# Binder design review: Giardia Sm D3

A phenylalanine sits in the middle of the strand that forms the centre of this site on small nuclear ribonucleoprotein Sm D3 from Giardia intestinalis. The starting design, a 93-residue minibinder, lays its third strand alongside that one and also reaches the target's N-terminal helix and C-terminal tail. All structures and outcomes here are computed, and none has been checked by experiment.

Target sequence: MTITAPIQLLFEAIDMCVSVETRTGSIYEGKLVSVEPTLSVTISNCTITHPTGQKETAQTVMLRGSEVRFVSVPNALVDSPVLKQGNRKI

Starting binder: SEERRRRIIRRFLRRLLRRLRAAGLLKEEDIEAAEYSEDLAIIEVEPENVEPAKRIAAELAEEEDDADPLYIMLRPKGAGDDELVDIQLNFNQ

Predicted starting complex, target first:
């Protein structure tokens, strides 16, 4: 099984605060607890903002990778050696 | 299959850059600075353009019906270490 650079970045973001936007437009903010190779992610202490503006909280939320549109991670991870390998310019 | 994936990523990236430029969200210098690897393309945008760029990227991803996963990073220019960057995760399954 080959682990891609974006998946490795998600592993490095474990225990950090992240934001996840789903395909429905809801935004899940909280601490990244786990990432599976299938890109399912588990977020704790989660604040959920729906596209209507309604807000919810949950102690634990699991999102399947197919539901995820965007994951927002700290910029510090972008300088990871995993991203520097094989980079090319267009 | 790695060559096919690279062609798909390059095609998606070119189409995305064209749409972002047409929408006024990128300058020519930003296009020349875009980077990619086999699995990830990195595009820097002005902070105020991040949200509109995300909408265009999401629209383009939904138009693609078949492909291996595509990963696009939208990075705000001048972001500090603690500021967030957005990674698009697109699975056509």
């Amino acid at each position: 099984m080959t682990i891609t650079a974006p998946i490795q970045l998600l592993f490095e973001a474990i225990d950090m605060c992240v934001s996840v936007e789903t395909r429905t437009g809801s935004i899940y903010e909280g601490k990244l607890v786990s990432v599976e190779p299938t890109l399912s992610v588990t977020i704790s202490n989660c604040t959920i903002t729906h596209p209507t503006g309604q807000k919810e909280t949950a102690q634990t939320v699991m999102l399947r990778g197919s539901e995820v549109r965007f994951v927002s991670v700290p910029n510090a991870l972008v300088d990871s050696p995993v991203l520097k390998q094989g980079n090319r310019k267009i | 299959s790695e060559e096919r994936r690279r062609r798909i990523i390059r095609r998606f990236l070119r189409r995305l850059l064209r749409r972002l430029r047409a929408a006024g969200l990128l300058k020519e210098e930003d296009i020349e600075a875009a980077e990619y690897s086999e699995d990830l393309a990195i595009i820097e945008v002005e902070p105020e353009n991040v949200e509109p760029a995300k909408r265009i990227a999401a629209e383009l991803a939904e138009e693609e019906d078949d492909a291996d996963p595509l990963y696009i990073m939208l990075r705000p220019k001048g972001a500090g270490d603690d500021e967030l960057v957005d990674i698009q995760l697109n699975f056509n399954q």

Each mutant is made from the running best and compared with it. Residues belong to the binder unless marked as the target's.

Mutant 1. R75N replaces a second-strand arginine that hydrogen-bonds to target Asn75 and touches target Val78, while L84M replaces a third-strand leucine lying against target Ser72, Val73 and Pro74. Predicted affinity increases, and both replacements are carried forward. Methionine keeps the leucine's partners, while asparagine loses the hydrogen bond. New contacts elsewhere, including Leu89 with target Leu39, may contribute, but neither replacement can be credited alone.

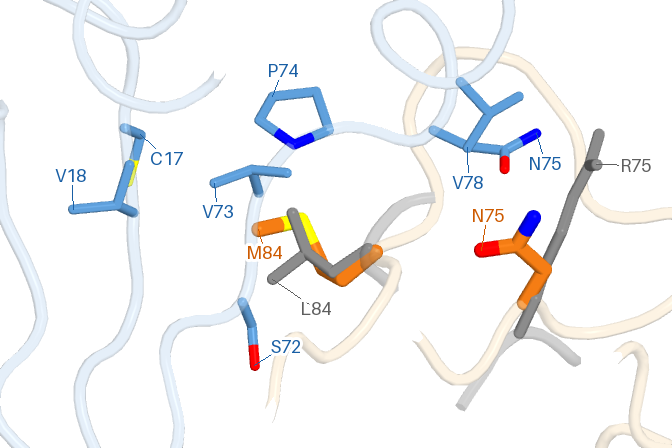
L84M and R75N near target Ser72 to Asn75 and Val78, with old side chains gray, new ones orange and target residues blue. In every panel, a dashed line is a polar contact in that particular model; some don't hold up in repeat predictions, and the text doesn't count them.

Mutant 2. A33Q changes a second-helix alanine that grazes target Lys89, and Q88F a third-strand glutamine resting on target Phe70. The pair is predicted to weaken binding greatly. Phe88 adds target Arg69 as a partner, but Gln33 makes no lasting contact. Losses along the target's tail may outweigh the added packing.

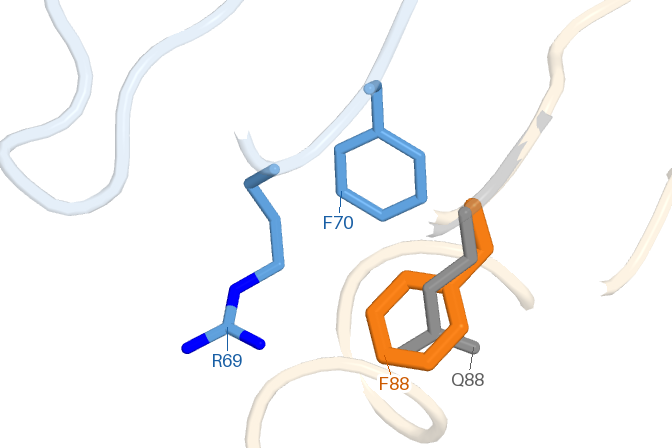
Q88F beside target Arg69 and Phe70.

Mutant 3. D39M removes a loop aspartate that touches target Thr4 and hydrogen-bonds to the backbone of target Ala5. Y71L removes a second-strand ring contacting target Pro6 and Leu39. Predicted affinity is much lower. Met39 reaches target Pro6 but loses the hydrogen bond, and Leu71 falls short of target Leu39; either loss could matter.

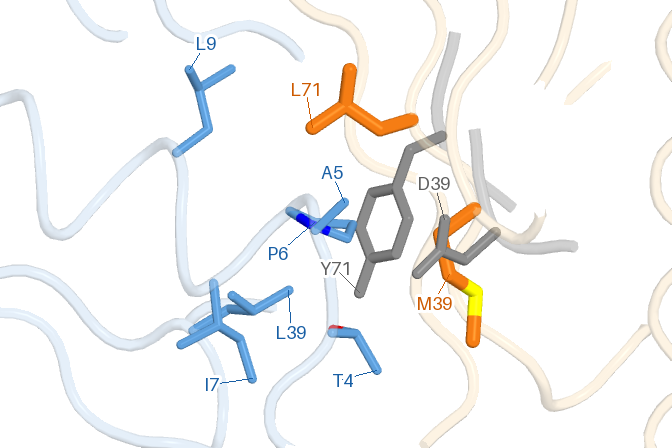
D39M and Y71L with target Thr4, Ala5, Pro6 and Leu39.

Mutant 4. I42M alters a first-strand residue that brushes target Leu83 and Asn87. K54F replaces a third-helix lysine that forms a salt bridge with target Glu21 and leans on target Phe70. A large predicted loss follows, and the complex cannot be modelled reliably. Removing the positive charge opposite the glutamate is a plausible cause.

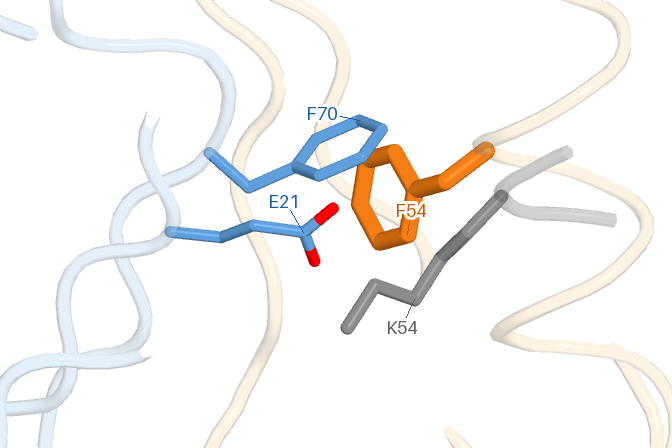
K54F with target Glu21 and Phe70.

Mutant 5. S37A changes a loop serine lightly touching target Gln85 and Asn87, and D86P a third-strand aspartate hydrogen-bonded to target Ser72. This is expected to reduce affinity sharply. Ala37 settles against target Asn87, but Pro86 only skims the target's strand. Proline lacks a backbone amide hydrogen and probably disturbs strand pairing.

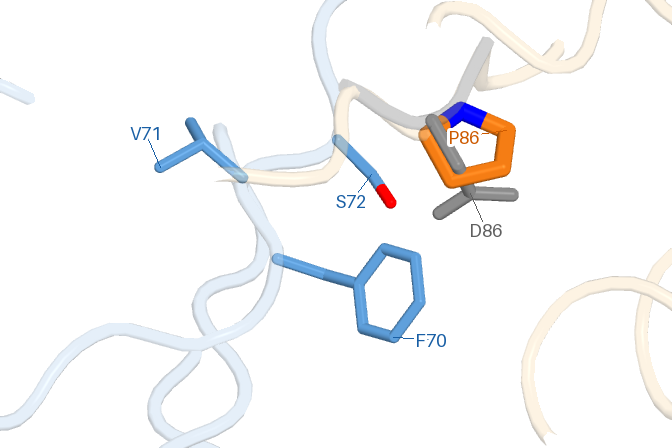
D86P beside target Phe70, Val71 and Ser72.

Mutant 6. R6W replaces a first-helix arginine close to the like-charged target Arg88. Y36Q replaces a loop tyrosine that lies along target Arg88 to Ile90 and shares a backbone hydrogen bond with that arginine. Predicted affinity decreases steeply. Neither new residue holds a contact, and Leu13 and Arg14 lose target Ile90, suggesting that the tail has lost its seat.

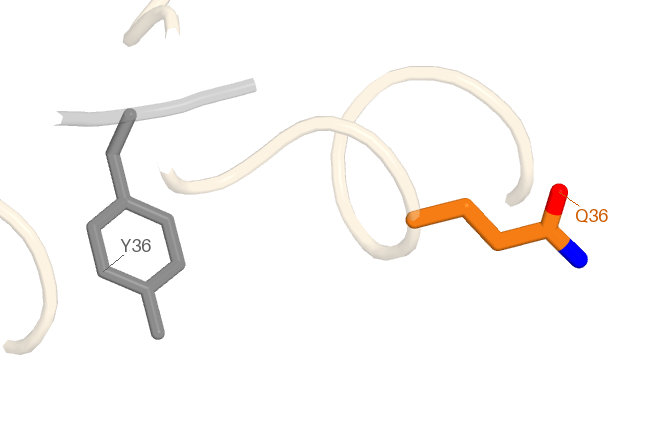
Y36Q, with the old binder laid onto the new pose and no target residue near enough to draw.

Mutant 7. K54N removes the lysine contacting target Glu21 and Phe70, while M84L restores the original leucine beside target Ser72 to Pro74. Predicted affinity is far lower, and no dependable pose emerges. Since the starting design accommodates Leu84, suspicion falls on the short, neutral Asn54, which cannot form a salt bridge.

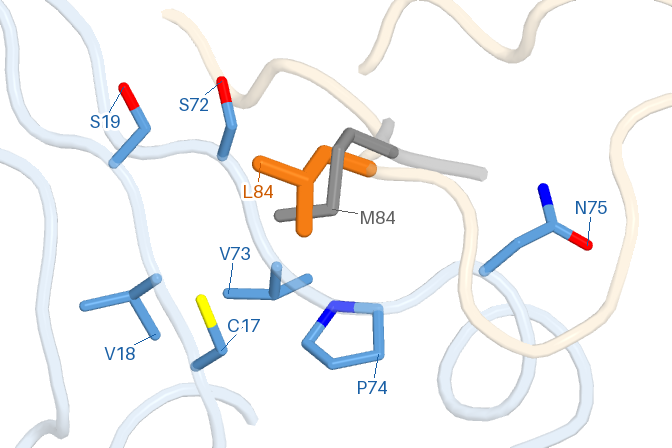
M84L near target Ser72, Val73 and Pro74.

Mutant 8. R55L replaces a third-helix arginine paired with target Glu21 and close to target Arg69. F91D replaces a loop phenylalanine against target Leu39 and Gly65. The predicted loss is large. Leu55 has no stable partner, Asp91 only grazes target Arg23, and Glu62 loses its salt bridge to target Arg69. Both charge pairing and hydrophobic cover appear to suffer.

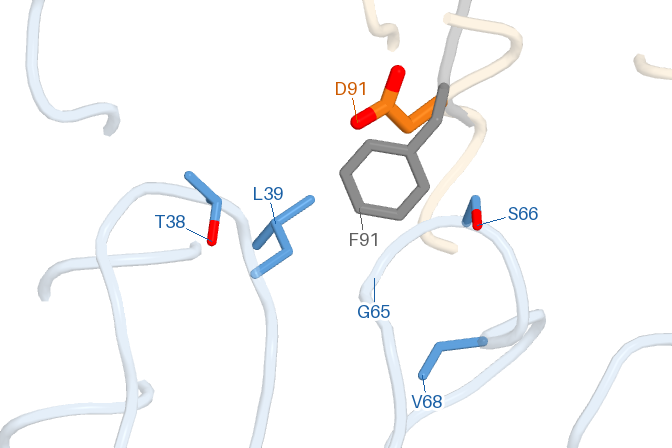
F91D with target Leu39, Gly65 and Val68.

Mutant 9. A34E changes a loop alanine that skims target Arg88 to Ile90, and D81P a loop aspartate whose backbone bonds to target Asn75 and Ala76. Together they are predicted to weaken binding substantially. Pro81 keeps those bonds and Glu34 remains peripheral, but Arg6, Arg14 and Glu35 lose interactions with the tail, which may account for the decline.

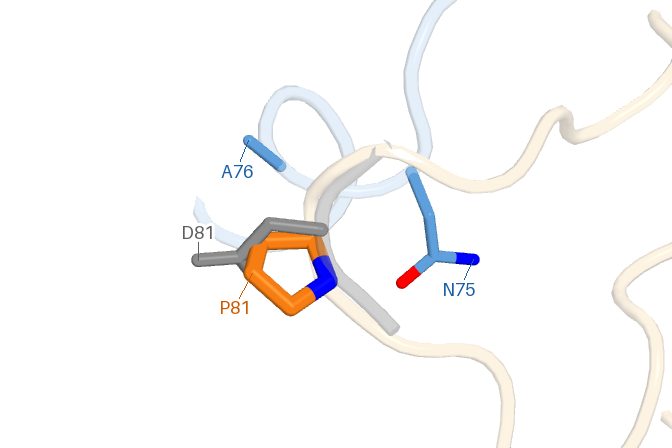
D81P beside target Asn75 and Ala76.

Mutant 10. K54R exchanges the lysine at target Glu21 and Phe70, and E83Q a loop glutamate with a backbone bond to target Asn75. Predicted affinity is essentially unchanged, so the running best stays. Arg54 keeps both partners, while Gln83 disengages. This fits a need for a long, positive side chain at position 54.

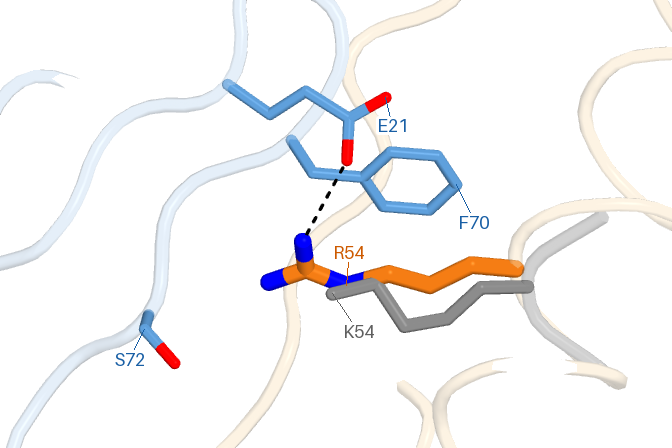
K54R with target Glu21, Phe70 and Ser72.

Mutant 11. D81N alters the aspartate bonded through its backbone to target Asn75 and Ala76, and Q88F again replaces the glutamine on target Phe70. Predicted affinity decreases greatly. Asn81 retains only target Ala76, while Phe88 touches target Arg69 and Phe70. The similar outcome of mutant 2 casts doubt on Q88F, although neither mutant isolates it.

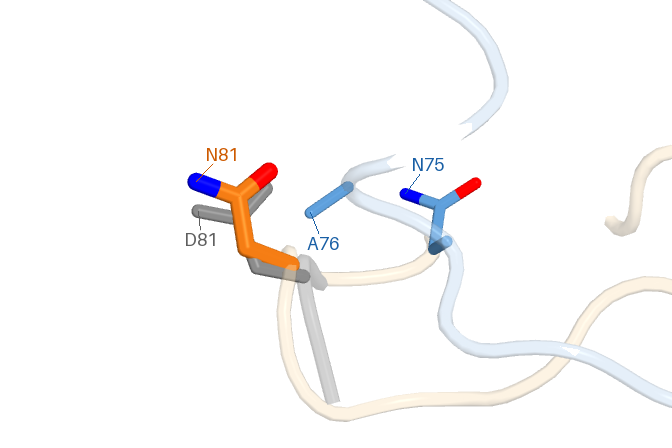
D81N next to target Asn75 and Ala76.

Mutant 12. E35G removes a loop side chain that hydrogen-bonds to target Asn87 and touches target Lys89. E83A shortens the glutamate whose backbone meets target Asn75. The mutant is expected to reduce affinity markedly. Ala83 keeps its bond, but Gly35 loses contact and Tyr36 leaves target Lys89 and Ile90. Glycine's flexibility may loosen the loop holding the tail.

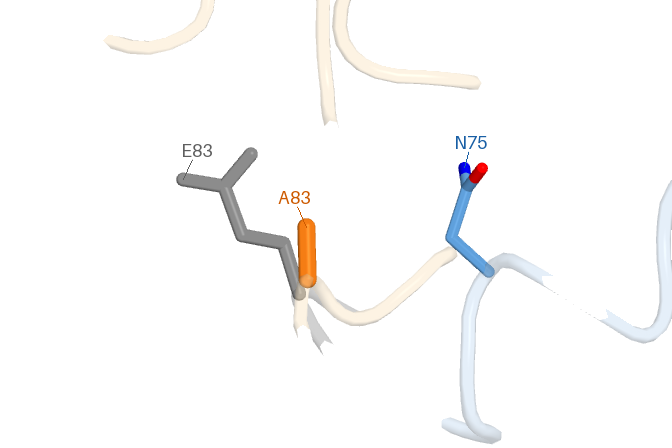
E83A beside target Asn75.

Mutant 13. E83D shortens that same glutamate at target Asn75, and D86L replaces the aspartate bonded to target Ser72. The pair is predicted to strengthen binding, and this mutant becomes the running best. Asp83 now touches target Ser72 and Val73, while Leu86 meets target Pro6 and Leu10. The backbones of Met84 and Leu86 pair with target Val73 and Val71, roles initially held by Val85 and Ile87. The strand has apparently slipped by one residue, plausibly helped by burying leucine against the target's helix, though the two replacements are not separated.

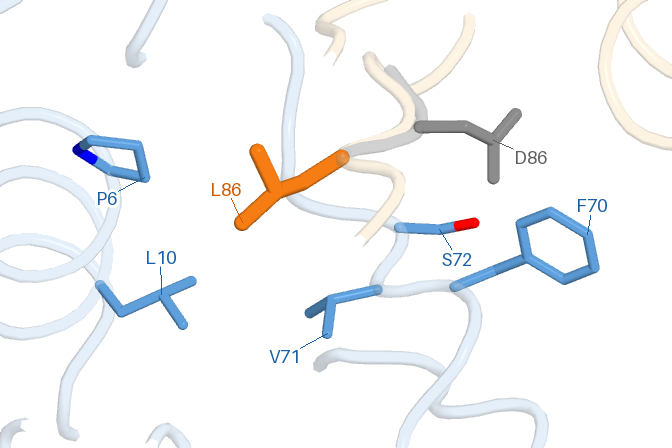
D86L with target Pro6, Leu10 and Phe70 to Ser72.

Mutant 14. Y36R replaces the tyrosine along target Arg88 to Ile90, and V85T a third-strand valine now resting on target Phe70. Predicted affinity falls far below the new running best. Thr85 keeps its partner, but the pose shifts and Arg36 makes no sustained contact. As in mutant 6, losing the ring probably releases the tail, whose positive charges may also repel arginine.

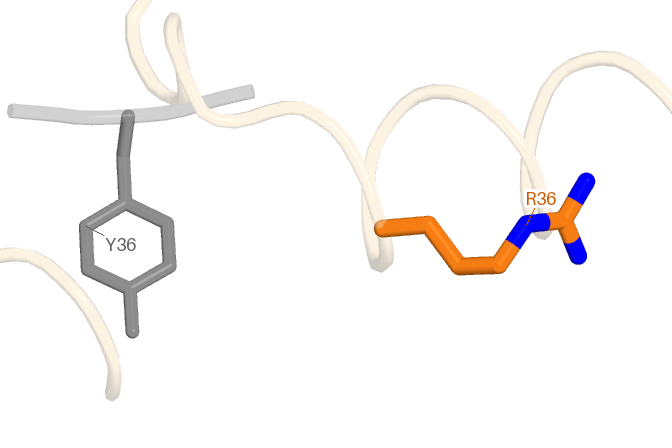
Y36R, with the old binder overlaid on the new pose and no target residue within drawing range.

Mutant 15. A34Q enlarges the alanine now bonded through its backbone to target Ile90, and Y71F removes the hydroxyl from the tyrosine on target Pro6. The result is a large predicted loss. Both interactions persist and Phe71 adds target Leu39, so the contacts leave this outcome unexplained.

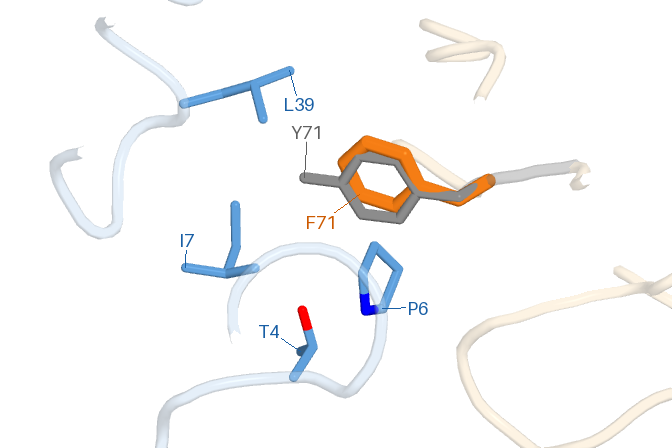
Y71F near target Thr4, Pro6, Ile7 and Leu39.

Mutant 16. A58S changes a third-helix alanine against target Arg69 and Phe70, and D81Q an aspartate that now only brushes target Asn75. Predicted affinity holds about level, and neither replacement is kept. Gln81 stays marginal. Ser58 hydrogen-bonds to target Arg69 as Glu62 loses its salt bridge there, perhaps an even trade.

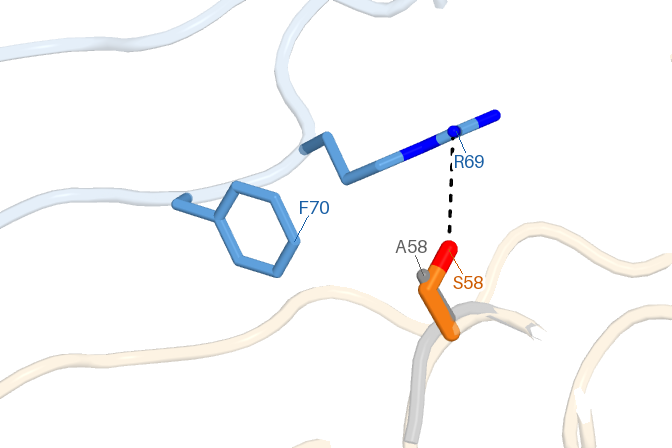
A58S beside target Arg69 and Phe70.

Mutant 17. L13T replaces a first-helix leucine touching target Ile90, and D83L the aspartate against target Ser72 and Val73. This combination is expected to reduce affinity considerably. Both positions keep their partners, though Asp82 loses a backbone hydrogen bond to target Asn75. The contacts explain little; threonine may destabilize the helix, or leucine may reshape the loop.

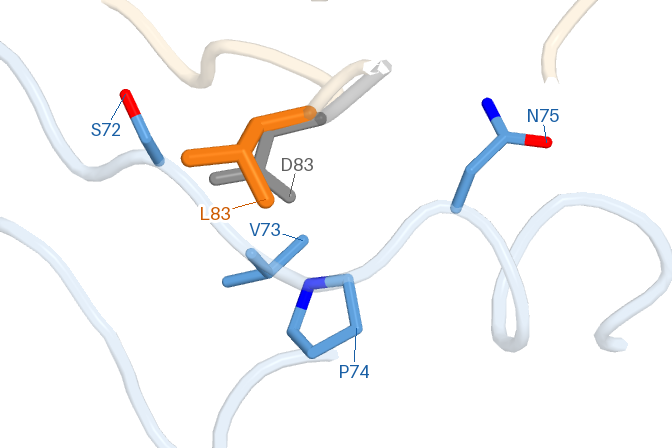
D83L alongside target Ser72 to Asn75.

Mutant 18. M84D replaces the methionine nestled among target Val73, Leu77 and Val78, and V85K the valine on target Phe70. Predicted affinity is lower. Asp84 loses the packing and the backbone pairing, while Lys85 moves to target Val73. A carboxylate is costly to bury in such a hydrophobic patch, which may displace this end of the strand.

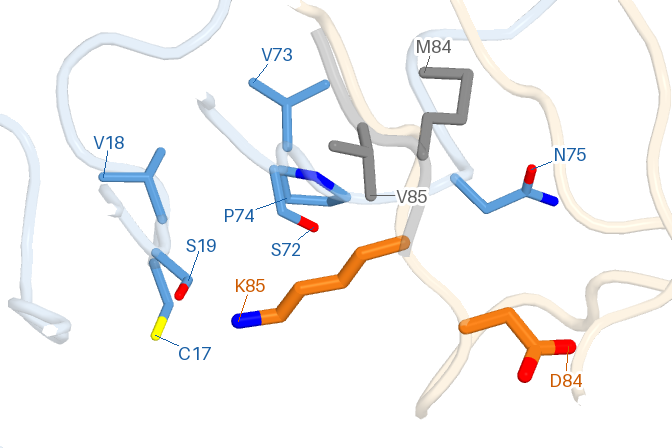
M84D and V85K near target Ser72 to Asn75, with the old binder laid onto the new pose.

Mutant 19. L86R replaces the leucine that contacts target Pro6 and Leu10 and pairs with target Val71. N90Y changes a loop asparagine grazing target Arg69. Predicted affinity decreases sharply. In a shifted pose, Tyr90 reaches target Pro6 and Arg86 only skims target Val78 and Leu83. The leucine's nonpolar niche probably cannot accommodate a long, charged side chain.

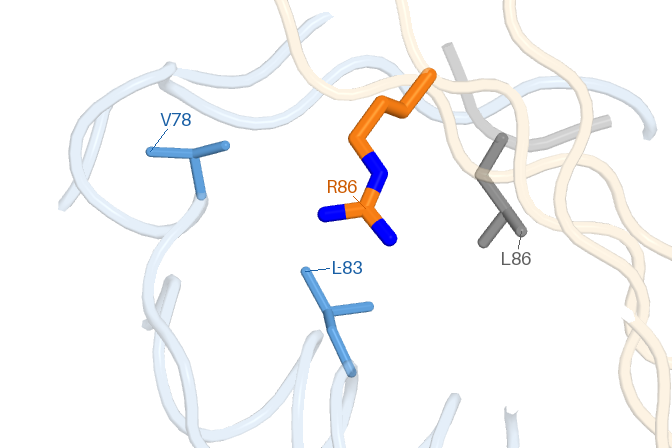
L86R with target Val78 and Leu83, the old binder superimposed on the new pose.

The best design overall is mutant 13, which carries R75N, E83D, L84M and D86L. Its predicted affinity is far higher than the starting design's, and its interface is modelled with confidence.

Final binder: SEERRRRIIRRFLRRLLRRLRAAGLLKEEDIEAAEYSEDLAIIEVEPENVEPAKRIAAELAEEEDDADPLYIMLNPKGAGDDDMVLIQLNFNQ

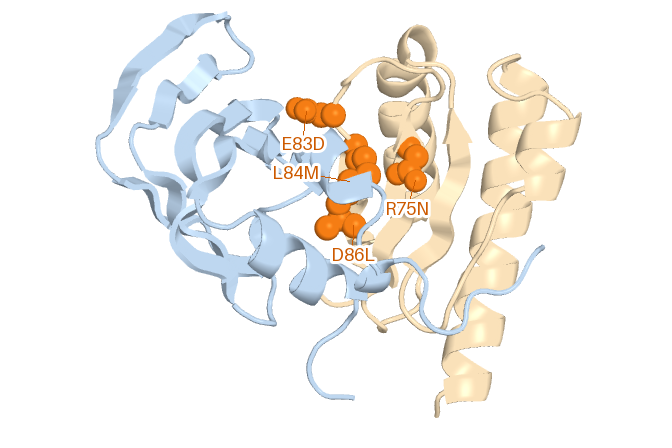
The final complex, with the target pale blue, the binder pale orange and side chains that differ from the start as orange spheres.

The predictions favor a binder strand whose positions 84, 86 and 88 pair with the backbone of target Val73, Val71 and Arg69. In that register, hydrophobic side chains suit the first two: Met84 against target Leu77 and Val78, and Leu86 against target Pro6 and Leu10. Gln88 adds hydrogen bonds to the backbone of target Gly65 and Val68, while Val85 and Ile87 cover target Phe70.

Around the strand, the models favor lysine or arginine at position 54 opposite target Glu21, alongside the salt bridges of Arg55 and Glu62. They also favor keeping Tyr71 on target Pro6, and Leu13, Ala34, Glu35 and the aromatic Tyr36 around the target's tail. Because the replacements come in pairs, advice on single positions remains an inference. With that caution, the predictions argue against charge at 84 or 86 in the final register, proline within the pairing strand, a neutral residue at 54, and replacements that loosen the hold on the tail.